# Side-chain recognition between a minibinder and an SRPBCC family protein

Target, an SRPBCC family protein from Flavobacteriaceae: MNTKEYKNWRVVVVCELNAPPAKVWDLVGGFYNINQWHPDIIISEVPEKQAEERDIRRKITFPNQKPTYEELVFMDNENMHYKYKWNKGEWGEIVQNYHAQIQVVETKLDARCLVQWSSTFYYFEDGLTEFYQNGFKNLIKMFGGKLINN

Starting binder, 73 residues: MDENEENSEPAKKFLKKLVDIYSKHKDDLKSESLKSIAELIDEDGNFKEDADFDSVFDKGLKLYEEYYGEEEQ

This is the structural model for those sequences.
């Protein structure tokens, strides 16, 4: 049995927050805002001009790593949902076919919402669960709430 | 049953929560979220093997939302 066997992973992290969905979406729904709430991301920015590029991309900088680039695939502000995928960087040479989404979900209680962060990718292990959880734990510090599937 | 597919542990836990909610409340005939997810549940109360995960997840979030905030203790 090869211990390096790649698999098509699915990661799902969900939290509930003690805040109205629109307020949470104002923060997490900005494609370039991820460093404002995810503690492990130093910079999230518009890439240097590739003026011919029509794709919407973000440049993500982590400590002690070369930047990675992710492409926005789908943005639905009305339903508070966006999807993105890997664009380029060293990470994509080892983690393949990365597709992900973030969504704020309304609840029947006006002062609460759910947030989900999920992805699929081809890799030998789950490389994203802890990273997503760290982001959501910081949201929980800001708004109150809890992880629901830890 | 693709042997190259794997759900993360939190994903498995989320699916488990959904099955538990469904099993507990399946007789609530007024619930639209239970009706919606029932299409993906087999006679044994488990998600069908061929259920589309995105559908399971989307309908599952609505199911969880409907019953969350009740004292899950």

The site spans the target's β-sheet and C-terminal tail. A short binder strand pairs with target Asn8 and Arg10, helix 1 lies against target Val12, Val14 and the tail, and helix 3 crosses the sheet. Target residues are labelled as such throughout; all others are the binder's.

Every structure and effect on binding here is computed from a model of the interface, not measured. The starting binder serves as the first lead.

## 1. p.Phe14Val

On this prediction, p.Phe14Val would make binding far weaker. In helix 1, Phe14 rests against target Val14, Ile148 and Asn149. The variant cannot be placed reliably, perhaps because valine is too short to span that patch. The starting binder remains the current lead.

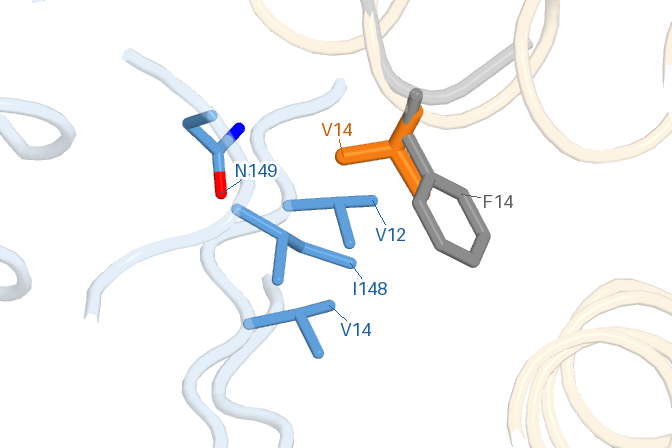
The p.Phe14Val mutation, old side chain gray and new orange, with target Val12, Val14, Ile148 and Asn149 in blue. These views use one predicted model apiece and draw its polar contacts as dashes; the text follows the consensus of the predictions, so the two can differ.

## 2. p.Glu6Tyr + p.Leu61Tyr

Put simply, p.Glu6Tyr + p.Leu61Tyr is predicted to loosen binding. In the strand, Tyr6 keeps the backbone pairing but loses a salt bridge to target Lys7. In helix 3, Tyr61 adds a hydrogen bond to target Gln116, while Phe57 loses contact with that residue. Either mutation could be responsible, and neither is kept.

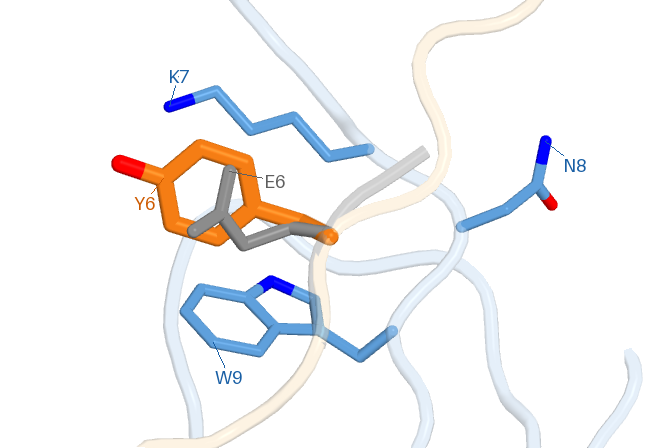
The p.Glu6Tyr mutation beside target Lys7, Asn8 and Trp9.

## 3. p.Ser8Val

Predicted binding after p.Ser8Val: sharply reduced. Loop residue Ser8 hydrogen-bonds to the backbone of target Arg10 through both main chain and hydroxyl. Valine has a branched side chain and no hydroxyl, which may explain why no dependable bound arrangement emerges. Serine stays.

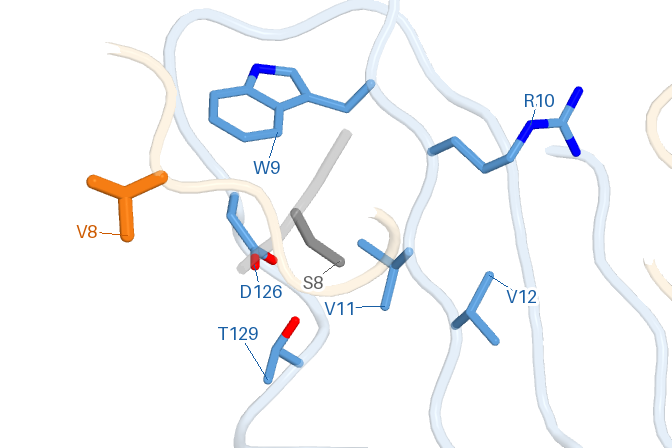
The p.Ser8Val variant laid onto the earlier design's pose, near target Trp9, Arg10 and Val11.

## 4. p.Glu5Thr + p.Ser55Glu

As modelled, p.Glu5Thr + p.Ser55Glu would strengthen binding. Glu5 only grazes target Asn8, whereas Thr5 lies against target Asn8, Trp9 and Arg10. Position 55, in helix 3, makes no lasting contact either way. Threonine's preference for strands may help, though the mutations are not separated. This design becomes the current lead.

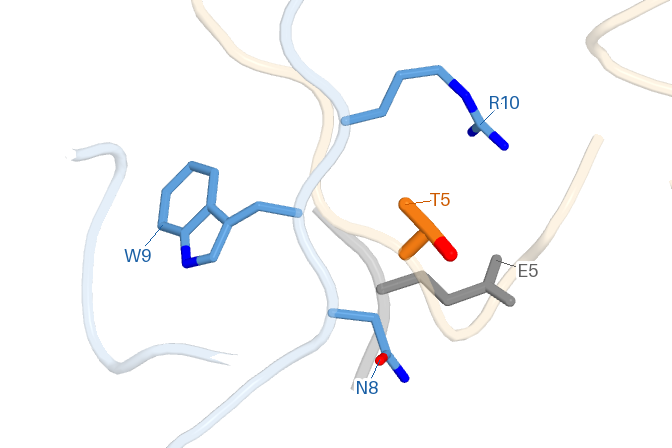
The p.Glu5Thr mutation alongside target Asn8, Trp9 and Arg10.

## 5. p.Phe57Leu

With p.Phe57Leu, the binder is expected to hold far more tightly. In helix 3, Phe57 touches target Val12, Val14 and Gln116; leucine keeps only the last. However, Asp54 gains a salt bridge to target Lys83 and a hydrogen bond to target Gln101, and Leu61 reaches target Val14. Removing the ring plausibly lets the helix settle onto the sheet. Leu57 is carried forward.

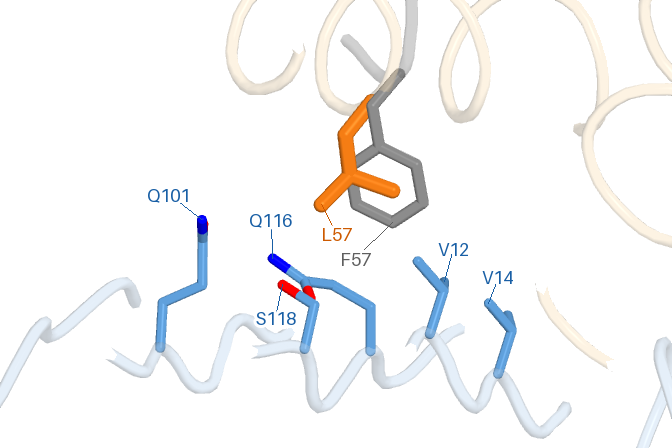
The p.Phe57Leu mutation among target Val12, Val14, Gln101 and Gln116.

## 6. p.Lys13Thr

Computed binding after p.Lys13Thr: essentially unchanged. Threonine in helix 1 still touches target Asn149 but gives up lysine's packing and hydrogen bond with target Asn150, suggesting that these contribute little. The current lead stands.

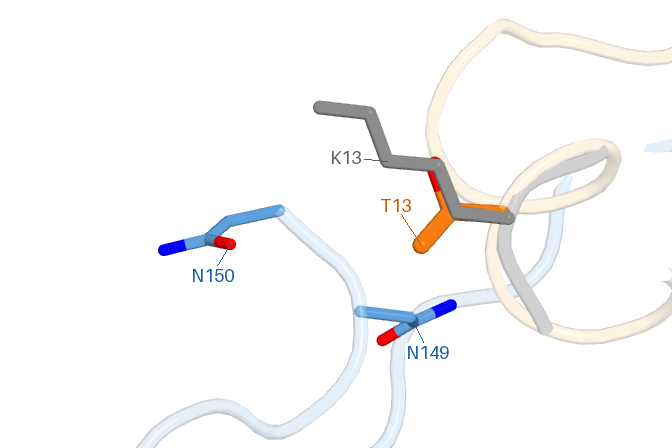
The p.Lys13Thr mutation near target Asn149 and Asn150.

## 7. p.Leu40Tyr + p.Glu65Leu

On this prediction, p.Leu40Tyr + p.Glu65Leu would make little difference to binding. Position 40, in helix 2, remains off the interface. In helix 3, Leu65 trades glutamate's hydrogen bond to the backbone of target Lys108 for nonpolar contact with target Val105 and Leu114, possibly an even exchange. Neither is kept.

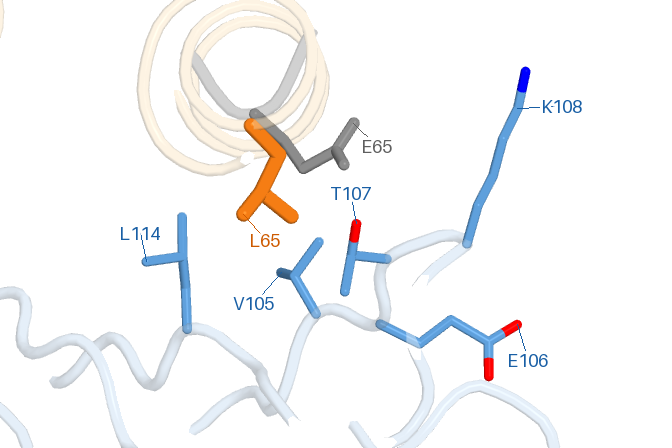
The p.Glu65Leu mutation facing target Val105, Thr107, Lys108 and Leu114.

## 8. p.Leu57His

In short, p.Leu57His is predicted to make the binder stick much less tightly. Histidine preserves contact with target Gln116 and adds a hydrogen bond to it, so the contacts alone do not explain the loss. Like phenylalanine, it may be too rigid and bulky here. Leucine stays.

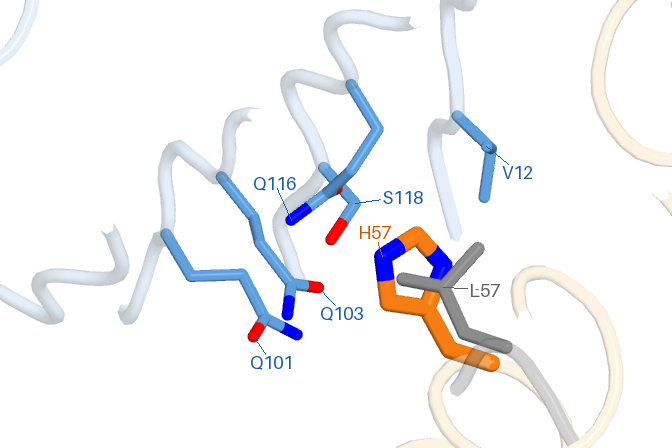
The p.Leu57His mutation among target Val12, Gln101, Gln116 and Ser118.

## 9. p.Glu6Tyr

Modelled binding after p.Glu6Tyr alone: about the same. Both residues lie against target Lys7 and Trp9 and pair with target Asn8 and Arg10 through the backbone. This casts suspicion on Tyr61 in design 2, although Glu6 had a salt bridge to lose there. The current lead is retained.

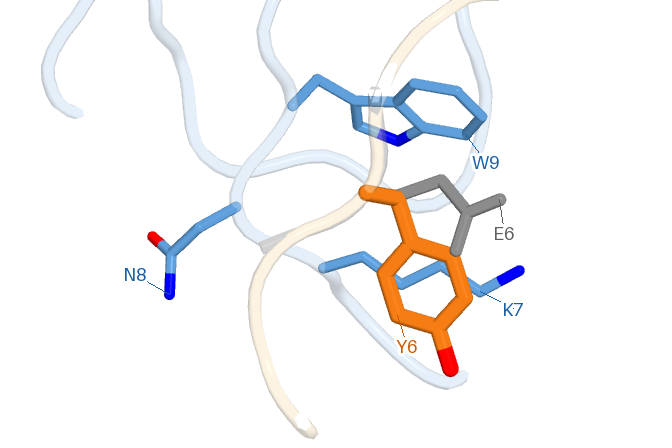
The p.Glu6Tyr mutation with target Lys7, Asn8 and Trp9.

## 10. p.Phe14Tyr + p.Glu65Ala

By this calculation, p.Phe14Tyr + p.Glu65Ala would make binding stronger. Tyr14 keeps an aromatic ring against target Val14 and Asn149 and also reaches target Val12. Ala65 loses the hydrogen bond to target Lys108 and merely skims the surface. Elsewhere, Lys17 meets target Ile148 and Asp58 hydrogen-bonds to target Gln103. Credit cannot be divided, and both mutations enter the current lead.

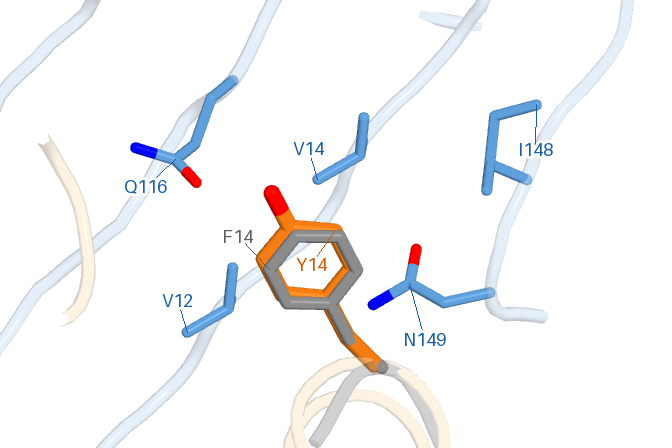
The p.Phe14Tyr mutation against target Val12, Val14, Ile148 and Asn149.

## 11. p.Phe53Tyr + p.Tyr64Arg

With p.Phe53Tyr + p.Tyr64Arg, both in helix 3, the predicted grip is far looser. Tyr53 loses phenylalanine's contact with target Val12. Arg64 still touches target Leu114 and Ile148, even hydrogen-bonding to the latter's backbone, but a charge may suit this nonpolar patch poorly. The pair is set aside.

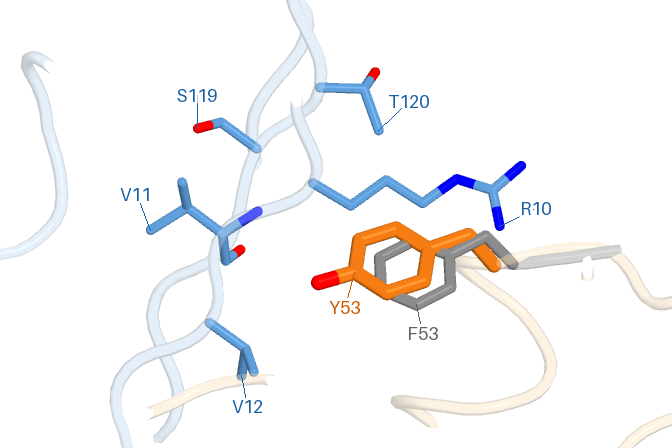
The p.Phe53Tyr mutation near target Arg10, Val12 and Thr120.

## 12. p.Lys13Gln + p.Leu57Ser

Expected binding after p.Lys13Gln + p.Leu57Ser: roughly unchanged. Gln13 preserves the hydrogen bond to target Asn150. Ser57 gives up leucine's packing but hydrogen-bonds to target Ser118 and, through its backbone, to target Gln116, which may compensate. The current lead stands.

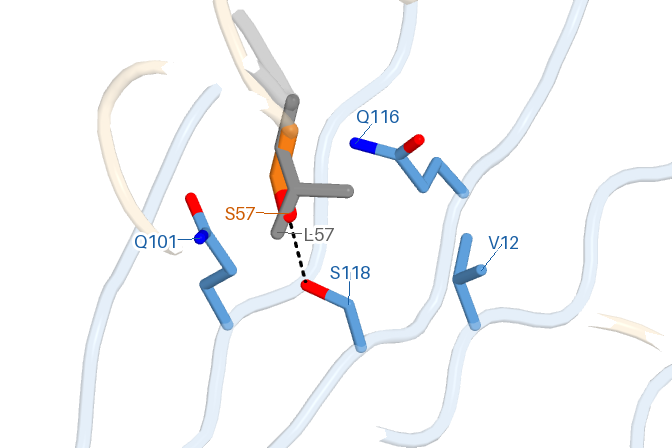
The p.Leu57Ser mutation facing target Val12, Gln116 and Ser118.

## 13. p.Leu57Thr + p.Leu61Gln

On this prediction, p.Leu57Thr + p.Leu61Gln would weaken binding greatly. Thr57 replaces packing against target Val12, Gln116 and Ser118 with a hydrogen bond to target Gln101. Gln61 sets a polar side chain against target Val105 and Leu114. Losing both leucines probably strips too much nonpolar surface from helix 3, and neither mutation is kept.

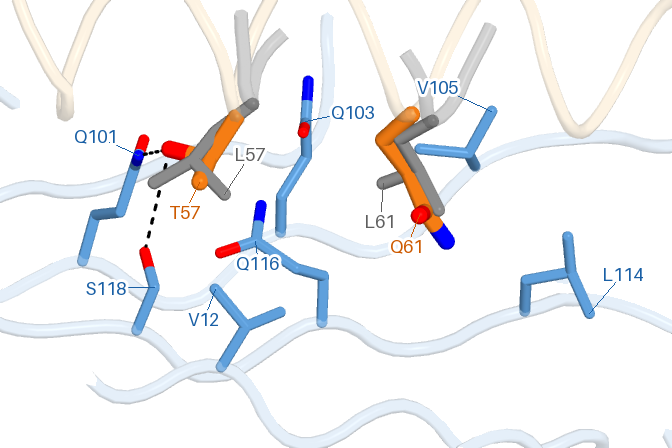
The p.Leu57Thr + p.Leu61Gln mutations over target Val12, Gln101, Val105, Leu114 and Gln116.

## 14. p.Asn4Tyr + p.Asn7Tyr

Put simply, p.Asn4Tyr + p.Asn7Tyr is expected to leave the binder sticking much as before. Loop position 4 keeps its backbone hydrogen bond to target Asn8. In the strand, Tyr7 adds a hydrogen bond to target Arg10, perhaps offset as Ala11 and Phe53 leave target Val12. Both asparagines stay.

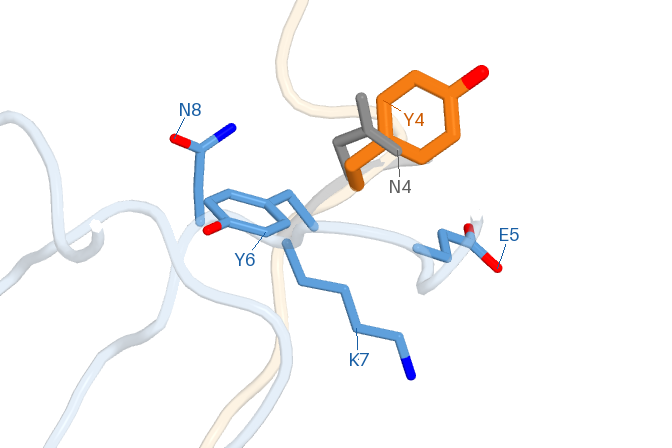
The p.Asn4Tyr mutation beside target Glu5, Tyr6, Lys7 and Asn8.

## 15. p.Glu6Arg + p.Asp58Ile

Predicted binding after p.Glu6Arg + p.Asp58Ile: little changed. Arg6 replaces the salt bridge to target Lys7 with a like-charge encounter, yet the backbone pairing survives and apparently matters more. In helix 3, Ile58 swaps a hydrogen bond to target Gln103 for contact with target His81. Neither is adopted.

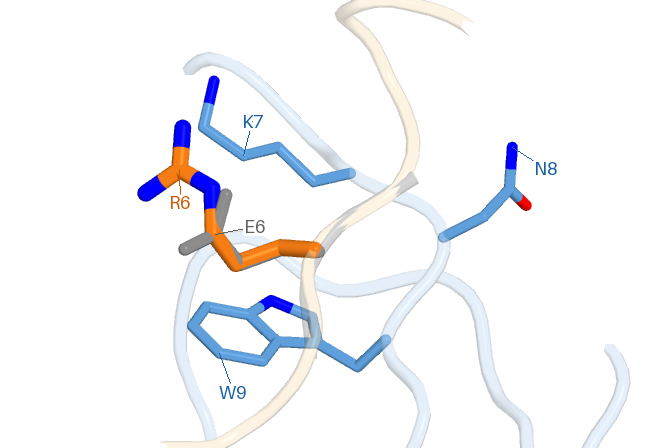
The p.Glu6Arg mutation next to target Lys7, Asn8 and Trp9.

## 16. p.Pro10Ser + p.Asp58Tyr

As computed, p.Pro10Ser + p.Asp58Tyr would leave binding about level. In helix 1, Ser10 loses proline's contact with target Thr129 but hydrogen-bonds to the backbone of target Val12. Tyr58 trades aspartate's hydrogen bond for packing against target His81 and Gln103. These exchanges may cancel, and the current lead remains.

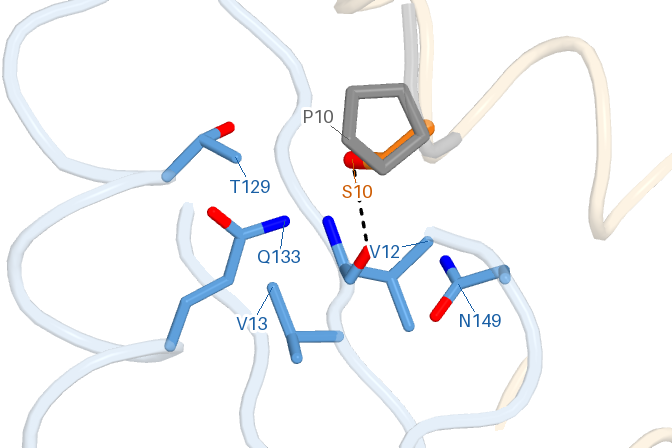
The p.Pro10Ser mutation among target Val12, Thr129 and Asn149.

## 17. p.Lys13Ser + p.Phe53Tyr

With p.Lys13Ser + p.Phe53Tyr, the binder is predicted to hold about as tightly as before. Ser13 lets go of target Asn150, and Tyr53 again keeps target Arg10 and Thr120 while losing target Val12. This tolerance makes Arg64 the likelier liability in design 11. Neither mutation is carried forward.

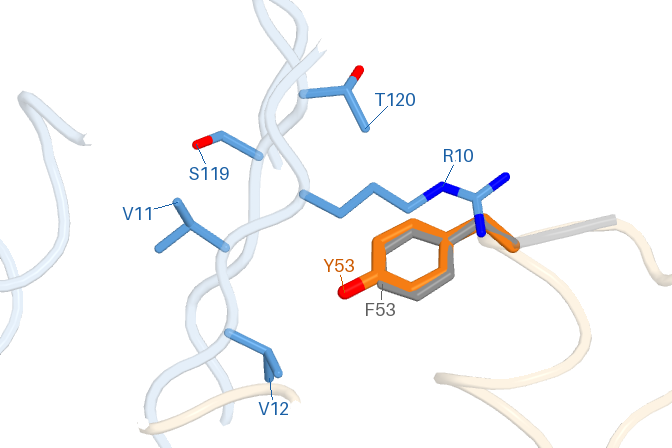
The p.Phe53Tyr mutation with target Arg10, Val12 and Thr120.

## 18. p.Ala11Thr + p.Gly69Tyr

Modelled binding after p.Ala11Thr + p.Gly69Tyr: effectively unchanged. In helix 1, Thr11 adds hydrogen bonds to the backbone of target Arg10 and Val12. In helix 3, Tyr69 leans on target Leu109, which glycine hardly reaches. The contacts do not explain the lack of benefit, and the current lead stands.

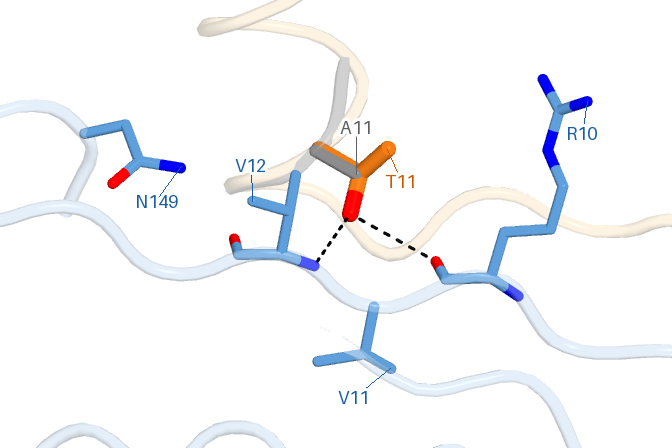
The p.Ala11Thr mutation near target Arg10, Val11 and Val12.

## 19. p.Pro10His + p.Leu61Tyr

On this prediction, p.Pro10His + p.Leu61Tyr would make binding weaker. His10 gains a hydrogen bond to target Gln133 but loses the one to target Asn149. Tyr61 loses target Leu114, and Leu57 leaves target Gln116. As in design 2, a ring at 61 may crowd the helix, though it is never tested alone. Neither is kept.

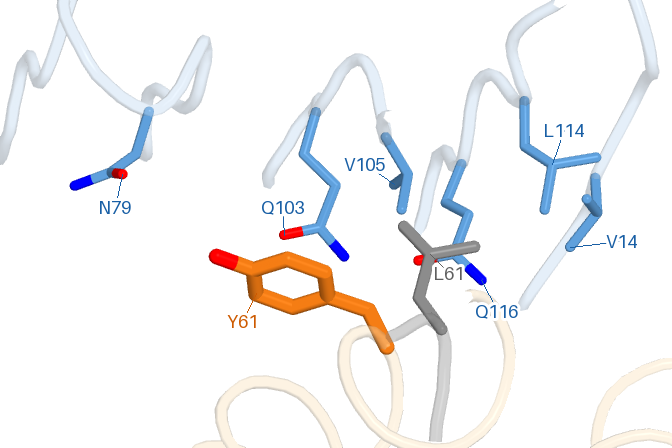
The p.Leu61Tyr mutation over target Gln103, Val105, Leu114 and Gln116.

## The best design and what the target favors

Design 10 ranks highest, with predicted binding far stronger than at the start. It carries p.Glu5Thr + p.Phe14Tyr + p.Ser55Glu + p.Phe57Leu + p.Glu65Ala.

Its sequence: MDENTENSEPAKKYLKKLVDIYSKHKDDLKSESLKSIAELIDEDGNFKEDADFDEVLDKGLKLYAEYYGEEEQ

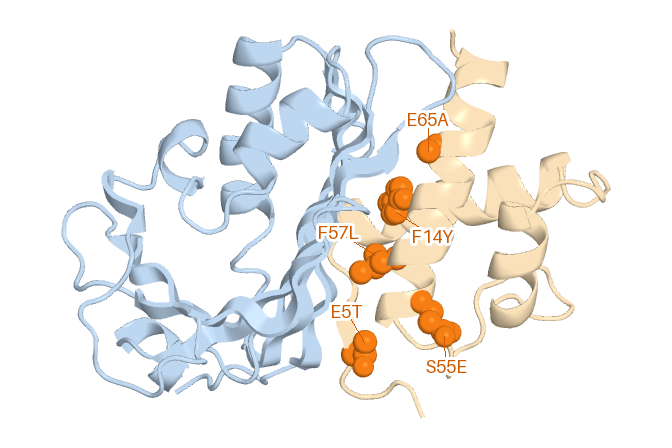
The final complex, target pale blue and binder pale orange, with side chains that differ from the start as orange spheres.

The predictions favor a binder strand paired with target Asn8 and Arg10, with serine at position 8 and possibly threonine at 5. In helix 1, they favor an aromatic ring at 14, between target Val14 and the tail. Along helix 3, they favor leucines at 57 and 61 and probably tyrosine at 64, covering target Val12, Val105, Leu114 and Ile148, while Asp54 meets target Lys83. Positions 4, 6, 7, 13 and 58 appear tolerant.

The predictions disfavor valine at 8 or 14 and phenylalanine or histidine at 57. Paired mutations also argue, less directly, against tyrosine at 61, arginine at 64, and polar residues at 57 and 61 together. On this surface, an added hydrogen bond is a poor guide to predicted binding, and side-chain fit appears to matter more.